# Designing a nanobody against an ABM domain-containing protein

Target, an ABM domain-containing protein from Gammaproteobacteria: MELNTDSGHVTVIIDVSFTESPEVVTAFIRDEQTPFIVNQGGDQLERFEWYLDEDSQSGTLIEAFHSPAAWEILADKVLGSPVNIRFGELFTINNFTVLGALTPKLNEKLQAMNPQIKSYVGGAC

Starting nanobody, numbered sequentially along the chain: QVQLQESGGGLVQAGGSLRLSCAASGGTISSFAMGWFRQAPGKEREFVAASLQGGGSTYYADSVRGRFTISRDNAKNTVYLEMNSLKPEDTAVYYCAANYYNFTDIDNEKRYQFWGQGTQVTVSS

Here is the predicted structure of the unmutated complex.
Amino acid sequence: MELNTDSGHVTVIIDVSFTESPEVVTAFIRDEQTPFIVNQGGDQLERFEWYLDEDSQSGTLIEAFHSPAAWEILADKVLGSPVNIRFGELFTINNFTVLGALTPKLNEKLQAMNPQIKSYVGGAC
Amino acid sequence: QVQLQESGGGLVQAGGSLRLSCAASGGTISSFAMGWFRQAPGKEREFVAASLQGGGSTYYADSVRGRFTISRDNAKNTVYLEMNSLKPEDTAVYYCAANYYNFTDIDNEKRYQFWGQGTQVTVSS
């Protein structure tokens, strides 16, 4: 394992809450959102994982991309899609974190998200 | 993308009522969290009301709770702000705003990506 001085990767962490039953939310994640995102993301999507706490009805979505440009490509396909609209109906976003850099276009598109952005400073991968 | 146009502003006496409309085009209001903000002369723009996506909850600033009601008419693709028991301090330009997602801090204007041009409400004593 080698020290990585410039990862280039982008990780997006989205913390949410929901009011529908865990069964409804899980069905959306497994049967609608994940297949759509995997199909649209192709080989540029490195990670797309959901974690739920059913007792508190909260969750975390982790997305990882090989580059900010890879994320921009997927974001262009997702924003306004039926899957994204359904996501908006089911979840309230409590926190939105970006680990890495943004393209200028993503920065413009994500203004309303007001993301917490943290720059890469080192590590190993 | 969605465009928002406010109407229904005007001059009204204190204690009176007024209903503002926000007509949307280029998108359907059911796909958005919708909000109303206002800006009085010489003051920062402030939150008034929000209607969450998903047939959901409404939120109000403390200063208007019990007097103002936000509602939607999906058939007309229009959001309303019904204002009752108006006070001179309600005098402001009122703005309609939209965003794709529900957020925990829906009263934060930075969450809203799409904005109307505003409509003037003047409440005389």

All structures and all rises or falls in binding described here are computed predictions, untested by experiment.

## The CDR loops at the target's strand and helices

What does Gly54→Phe/Thr104→Gln do to the starting nanobody? Gly54 in CDR2 grazes target Glu89, while Thr104 in CDR3 pairs backbones with target Ile93 and hydrogen-bonds to Asn94.

Result: Computed binding drops sharply, and no reliable complex emerges. Either larger side chain may crowd the interface. The starting design remains the current lead, the base for every variant until one improves on it.

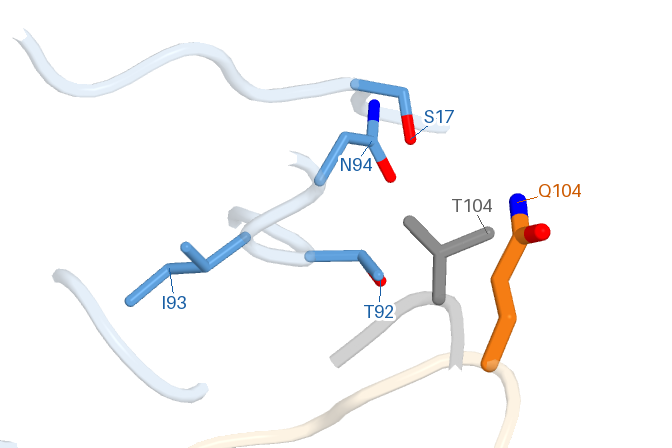
Thr104→Gln beside target Thr92, Ile93 and Asn94, with the old side chain gray, the new one orange and the target blue. Here and below, any dashes link polar atoms that lie close in one sampled model; only those that persist from model to model count as bonds in the text.

How does Gly54→Ser/Phe103→His fare? Gly54 skims target Glu89, and Phe103 in CDR3 lies against target Ile93 and Met113.

Result: Computed binding goes far down, leaving the placement uncertain. Polar histidine may suit this greasy patch poorly, though the serine could also contribute.

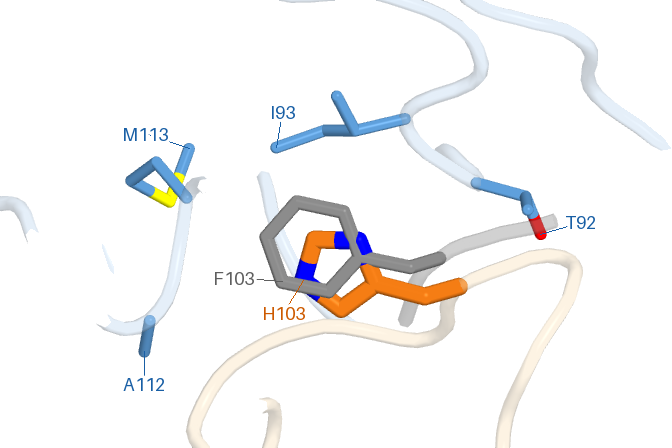
Phe103→His near target Ile93 and Met113.

What follows from Gly54→Tyr/Arg111→Ser? Gly54 borders target Glu89, and Arg111 in CDR3 hydrogen-bonds to the backbone of target Met113.

Result: There is a steep fall in computed binding and no dependable pose. Tyrosine may not fit, or serine may be too short to reach the backbone.

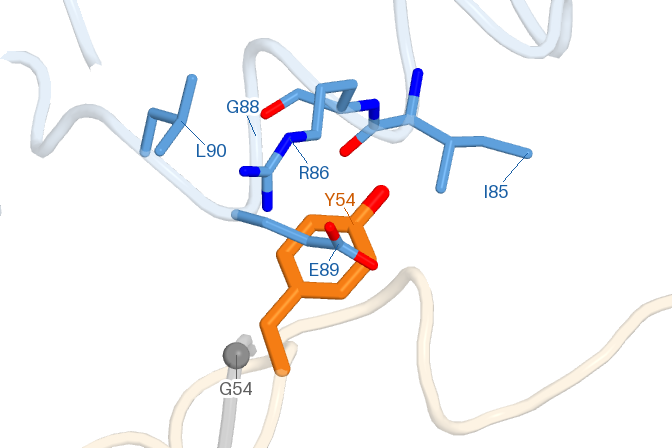
Gly54→Tyr, overlaid on the earlier pose, near target Gly88 and Glu89.

What about Tyr100→Gln/Asn102→Asp in CDR3? Tyr100 rests on the target's loop residue Leu79, while Asn102 touches target Thr92 and pairs backbones with Ile93.

Result: Computed binding falls heavily, without a credible complex. Losing the ring against leucine or placing charge beside the strand could be responsible.

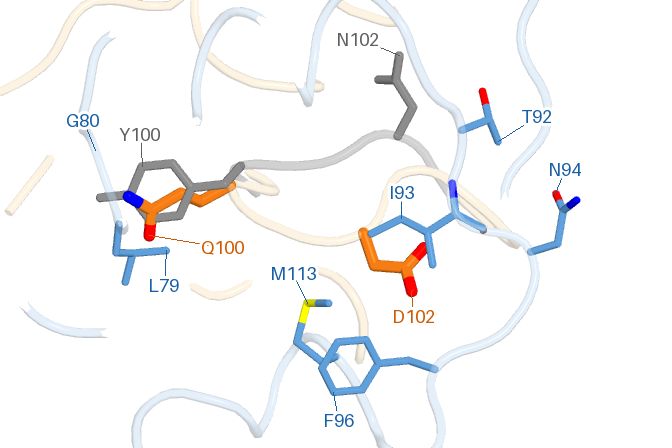
Tyr100→Gln/Asn102→Asp, overlaid on the earlier pose, near target Leu79, Thr92 and Ile93.

What does Ala33→Ser/Gln53→Ile/Thr104→Ser/Gln113→Ile bring? Ala33 has no lasting contact, Gln53 meets the target helix at Gly88 and Glu89, Thr104 bonds to target Ile93 and Asn94, and binder Gln113 brushes target Lys109 and Ala112.

Result: Computed binding goes up, and this variant becomes the current lead. Ile53 covers the same helix residues, Ser104 keeps only the backbone bond, Ile113 grazes Ala112, and Ser33 makes no steady contact. Isoleucine may suit the flat surface a glycine leaves on a helix, but no mutation is isolated.

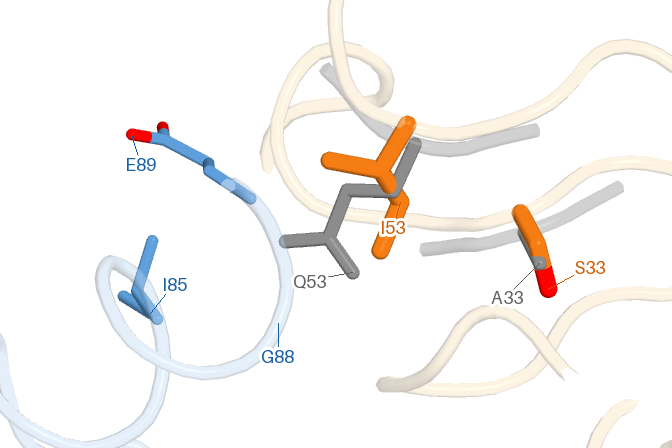
Ala33→Ser/Gln53→Ile, with target Ile85, Gly88 and Glu89.

How does the nanobody respond to Phe103→Thr/Ser104→Val? Phe103 spans target Ile93 and Met113, and Ser104 pairs with the Ile93 backbone.

Result: Computed binding goes down markedly. Thr103 only skims target Thr92 and Ile93, while Val104 touches Asn94 but lacks the backbone bond. Losing both hydrophobic cover and strand pairing probably explains this.

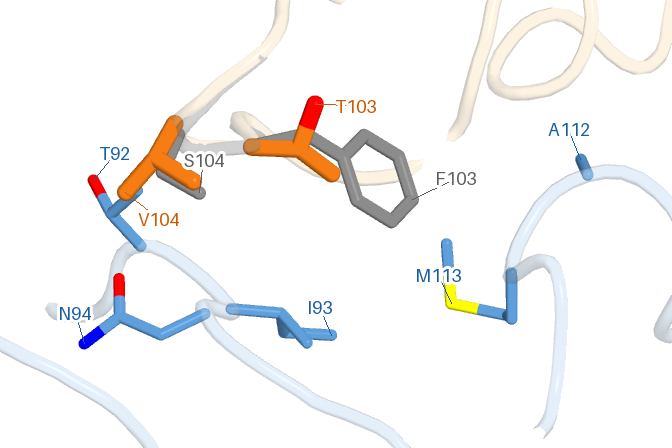
Phe103→Thr/Ser104→Val beside target Ile93, Asn94 and Met113.

What happens with Ile53→Gly/Gly54→Ala? Ile53 covers target Gly88 and Glu89; Gly54 has no steady partner in this lead.

Result: Computed binding goes down. Gly53 loses the helix, although Ala54 reaches Glu89 and Ser104 gains a hydrogen bond to target Asn94. Binder Ser31, Tyr101 and Arg111 lose contact with target Ile85, Phe87 and Ala112 respectively, suggesting that the whole nanobody shifts.

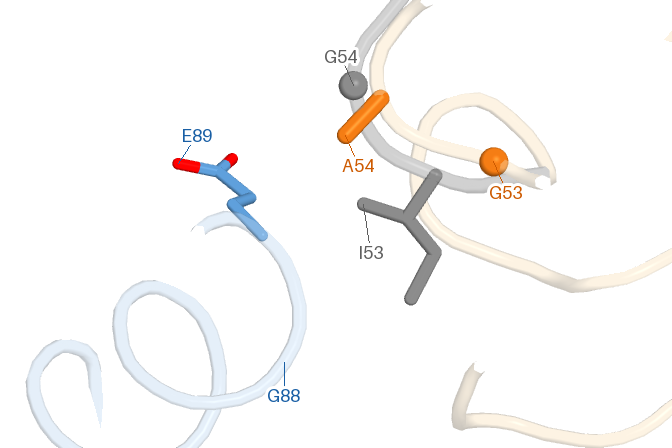
Ile53→Gly/Gly54→Ala beside target Gly88 and Glu89.

Where does Tyr100→Lys/Ser104→Gly take the design? Tyr100 leans on target Leu79, and Ser104 bonds to the backbone of target Ile93.

Result: Computed binding plunges, and the pose is unresolved. Lysine may cover leucine poorly, and glycine may loosen the paired backbone.

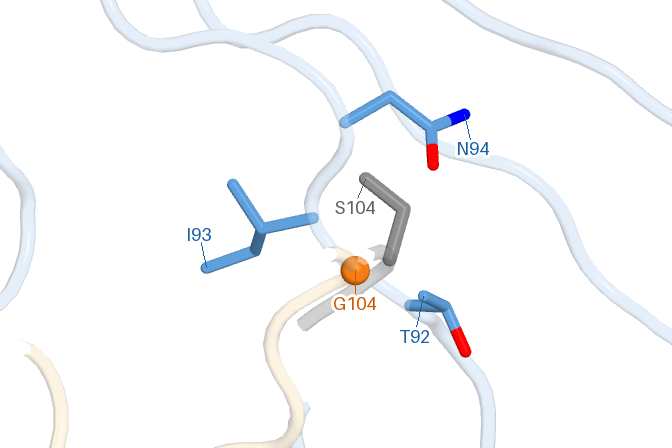
Ser104→Gly, overlaid on the earlier pose, beside target Thr92, Ile93 and Asn94.

## Around the target's Asn84–Glu89 helix

What comes of Ser31→Asp/Ile53→Val/Tyr101→Val/Ser104→Thr? Ser31 in CDR1 touches target Ile85, Ile53 meets Gly88 and Glu89, and Ser104 pairs with Ile93. Tyr101 in CDR3 hydrogen-bonds to target Asn84 and nestles among Asn84, Phe87, Ile93 and Met113.

Result: A large drop in computed binding leaves no trustworthy complex. Removing the well-connected tyrosine is a plausible cause among the four.

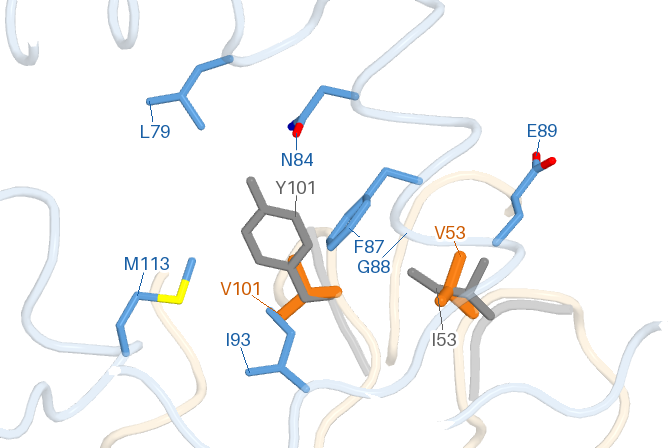
Tyr101→Val/Ile53→Val, overlaid on the earlier pose, near target Asn84, Phe87 and Gly88.

How about Ser30→Arg/Ser33→Ala/Ile53→Arg/Ser104→Arg? Neither CDR1 serine holds a steady contact; Ile53 lies on target Gly88 and Glu89, and Ser104 pairs with Ile93.

Result: Computed binding goes far down, with no settled placement. Although Arg53 could in principle pair with Glu89, long charged side chains may be hard to accommodate here.

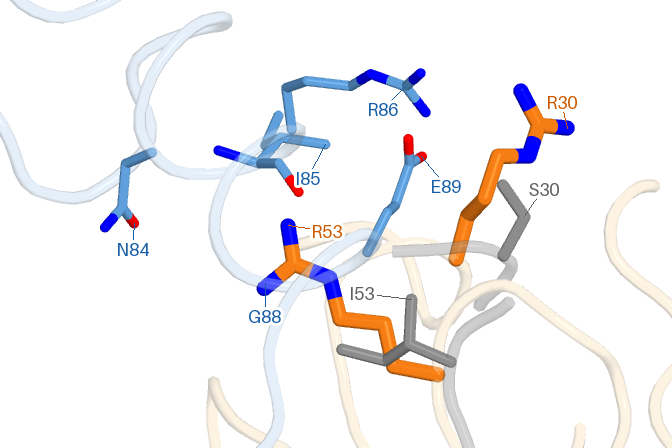
Ile53→Arg/Ser30→Arg near target Ile85, Gly88 and Glu89.

What is the effect of Ile53→Asp/Asn99→Leu? Ile53 adjoins target Gly88 and Glu89, and Asn99 in CDR3 brushes target Ala112.

Result: Computed binding sinks steeply, and no convincing pose appears. Repulsion between Asp53 and Glu89 is one possible reason.

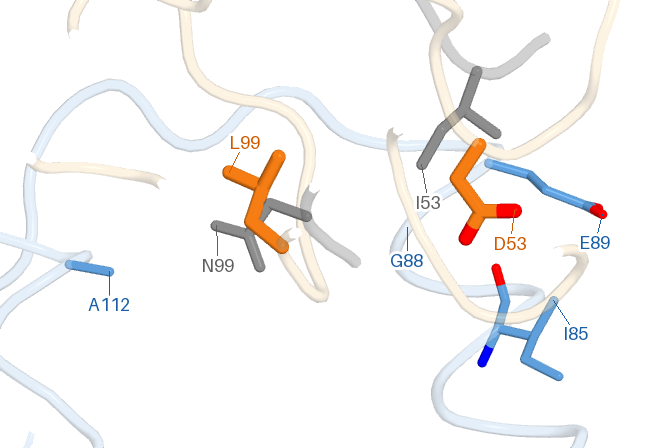
Ile53→Asp/Asn99→Leu, with target Gly88, Glu89 and Ala112.

What does Ile53→Ser/Tyr101→Ile/Ser104→Tyr/Lys110→Asn do? Ile53 covers the target helix, Tyr101 sits between target Asn84, Phe87, Ile93 and Met113, Ser104 pairs with Ile93, and Lys110 grazes target Gln111 and Ala112.

Result: The loss in computed binding is large, and the pose is unreliable. Isoleucine at 101 stays hydrophobic but lacks tyrosine's reach and hydroxyl, which may matter.

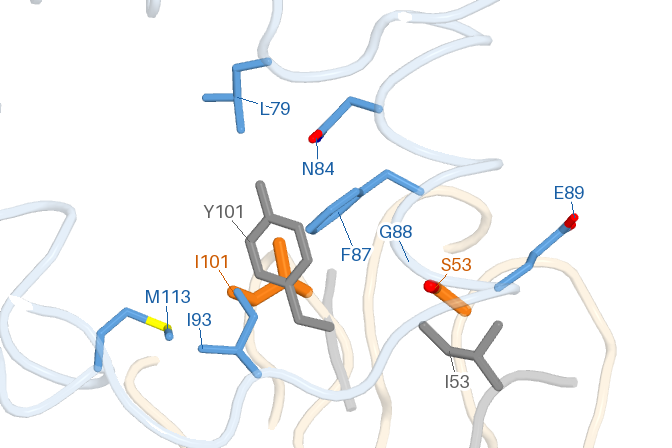
Tyr101→Ile/Ile53→Ser near target Asn84, Phe87, Gly88 and Ile93.

How does Ile53→Trp/Tyr101→Phe/Asp107→Glu/Ile113→Ser compare? Ile53 touches target Gly88 and Glu89, and Tyr101 bonds to Asn84 amid its hydrophobic contacts. Asp107 has no steady partner, and binder Ile113 skims target Ala112.

Result: Computed binding drops sharply, with no clear complex. Phenylalanine keeps the ring without the hydroxyl, but tryptophan's bulk could equally be the problem.

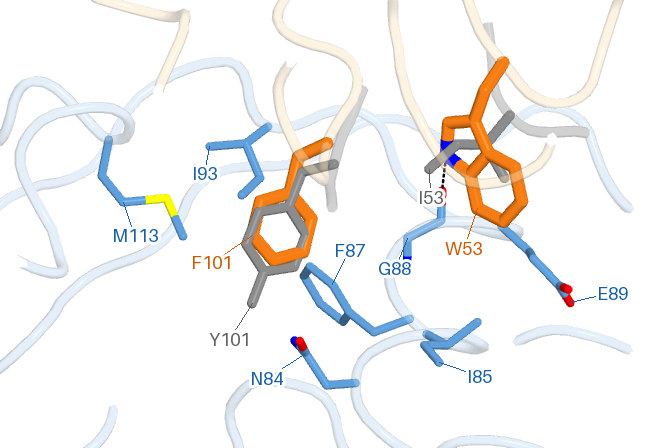
Tyr101→Phe/Ile53→Trp near target Asn84, Phe87, Gly88 and Glu89.

What about Ser31→Phe/Asn102→Leu? Ser31 rests against target Ile85, while Asn102 touches target Thr92 and pairs with Ile93.

Result: Computed binding goes down heavily, and the placement is doubtful. Phenylalanine may crowd the helix, or the strand edge may prefer a neutral polar neighbour.

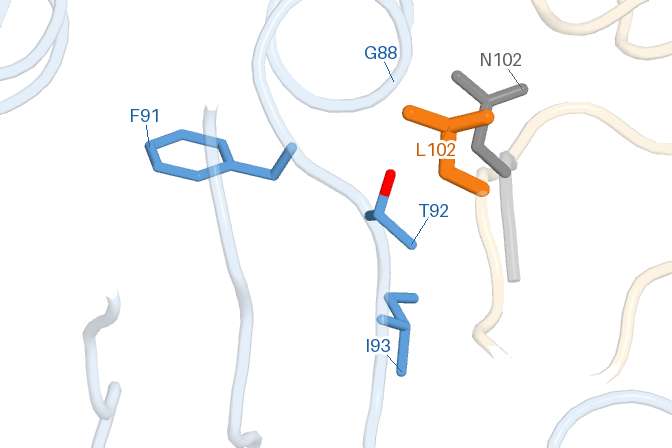
Asn102→Leu, overlaid on the earlier pose, beside target Thr92 and Ile93.

## The rim and the target's Ala112–Asn114 region

What follows from Ile29→Val/Gly55→Ser? These residues, in CDR1 and CDR2, make no lasting target contact.

Result: Computed binding rises, making this variant the current lead. Neither new residue holds a contact either, so the contacts do not explain the gain.

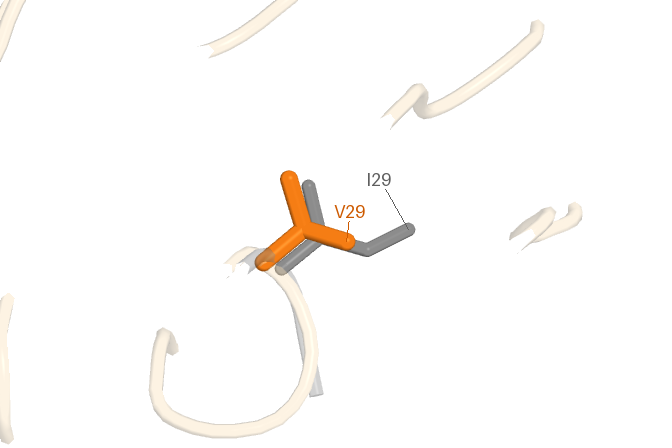
Ile29→Val, with no target residue near enough to be drawn.

What happens with Leu52→Arg/Arg111→His? Leu52 in CDR2 has no steady partner, and Arg111 hydrogen-bonds to the backbone of target Ala112 and Met113.

Result: Computed binding goes up strongly, and the variant takes over as the current lead. His111 keeps only the Ala112 bond, and Arg52 makes no steady contact. Binder Ser104 regains its backbone bond to target Ile93, absent in the preceding lead, and settles against Asn94. CDR3 may sit better on the strand, through either mutation or both.

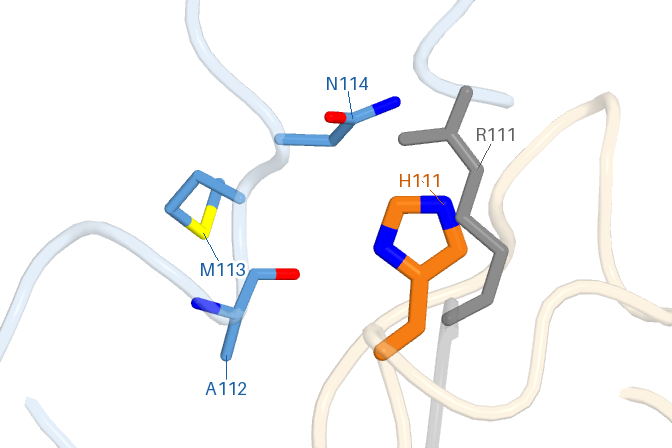
Arg111→His beside target Ala112, Met113 and Asn114.

How does Tyr100→His/Phe103→Val fare? Tyr100 contacts target Leu79, and Phe103 covers target Ile93 and Met113.

Result: Computed binding falls a long way. His100 still meets Leu79, but Val103 only grazes Thr92 and Ile93, and Ser104 slips off Asn94. Valine is probably too short to reach Met113.

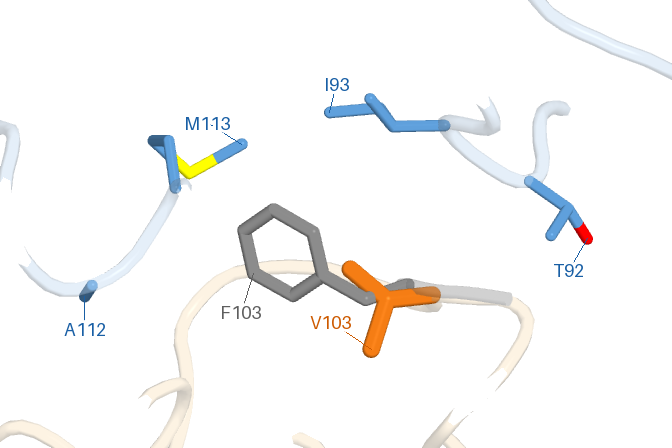
Phe103→Val near target Thr92, Ile93 and Met113.

What does Met34→Phe/Ser104→Thr/Asn108→Asp/His111→Arg change? Met34 has no steady contact, Ser104 engages target Ile93 and Asn94, Asn108 brushes target Asn114, and His111 bonds to the backbone of target Ala112.

Result: Computed binding goes down. Thr104 hydrogen-bonds to Asn94 but loses the Ile93 pairing, Arg111 retains the Ala112 bond, and Phe34 and Asp108 have no steady partner. The lost pairing may matter, though threonine supports it in the starting design.

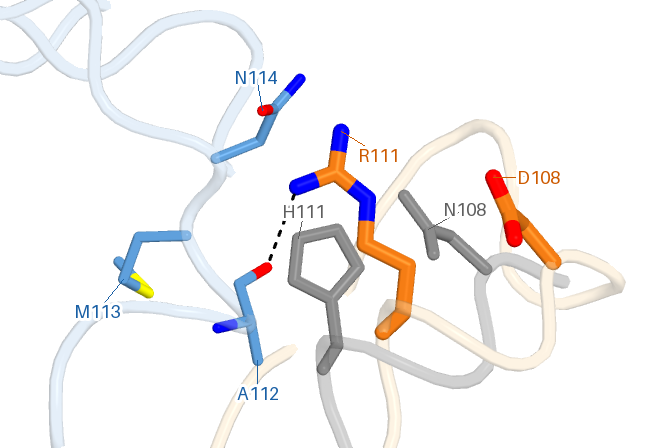
His111→Arg/Asn108→Asp beside target Ala112, Met113 and Asn114.

## What this target wants

The best design carries Ile29→Val/Ala33→Ser/Leu52→Arg/Gln53→Ile/Gly55→Ser/Thr104→Ser/Arg111→His/Gln113→Ile. Its interface is confidently modelled, and its computed binding is far above the start.

Its sequence: QVQLQESGGGLVQAGGSLRLSCAASGGTVSSFSMGWFRQAPGKEREFVAASRIGSGSTYYADSVRGRFTISRDNAKNTVYLEMNSLKPEDTAVYYCAANYYNFSDIDNEKHYIFWGQGTQVTVSS

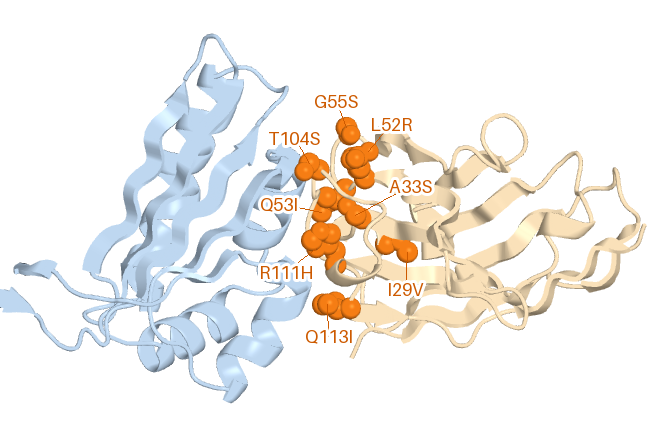
The final complex, with the target pale blue, the binder pale orange and side chains differing from the start as orange spheres.

The predictions favor a CDR3 that pairs with the target's strand, with a neutral polar Asn102 and a small Ser104 both bonding to the Ile93 backbone. Asn102 also hydrogen-bonds to target Thr92. Aromatic rings supply the packing: binder Tyr100 on target Leu79, Phe103 across Ile93 and Met113, and Tyr101 among Phe87, Ile93 and Met113 while bonding to Asn84.

On the helix, they favor a small Ser31 against target Ile85 and a medium-sized hydrophobic Ile53 over Gly88 and Glu89, with glycine kept at binder position 54. At the rim, binder Lys110 and His111 supply hydrogen bonds to target Asn114 and the Ala112 backbone.

They disfavor replacing the three aromatics, putting tiny, charged or very bulky residues at 53, and enlarging 54 or 104. Because every variant combines mutations, these preferences are inferences from sets of changes.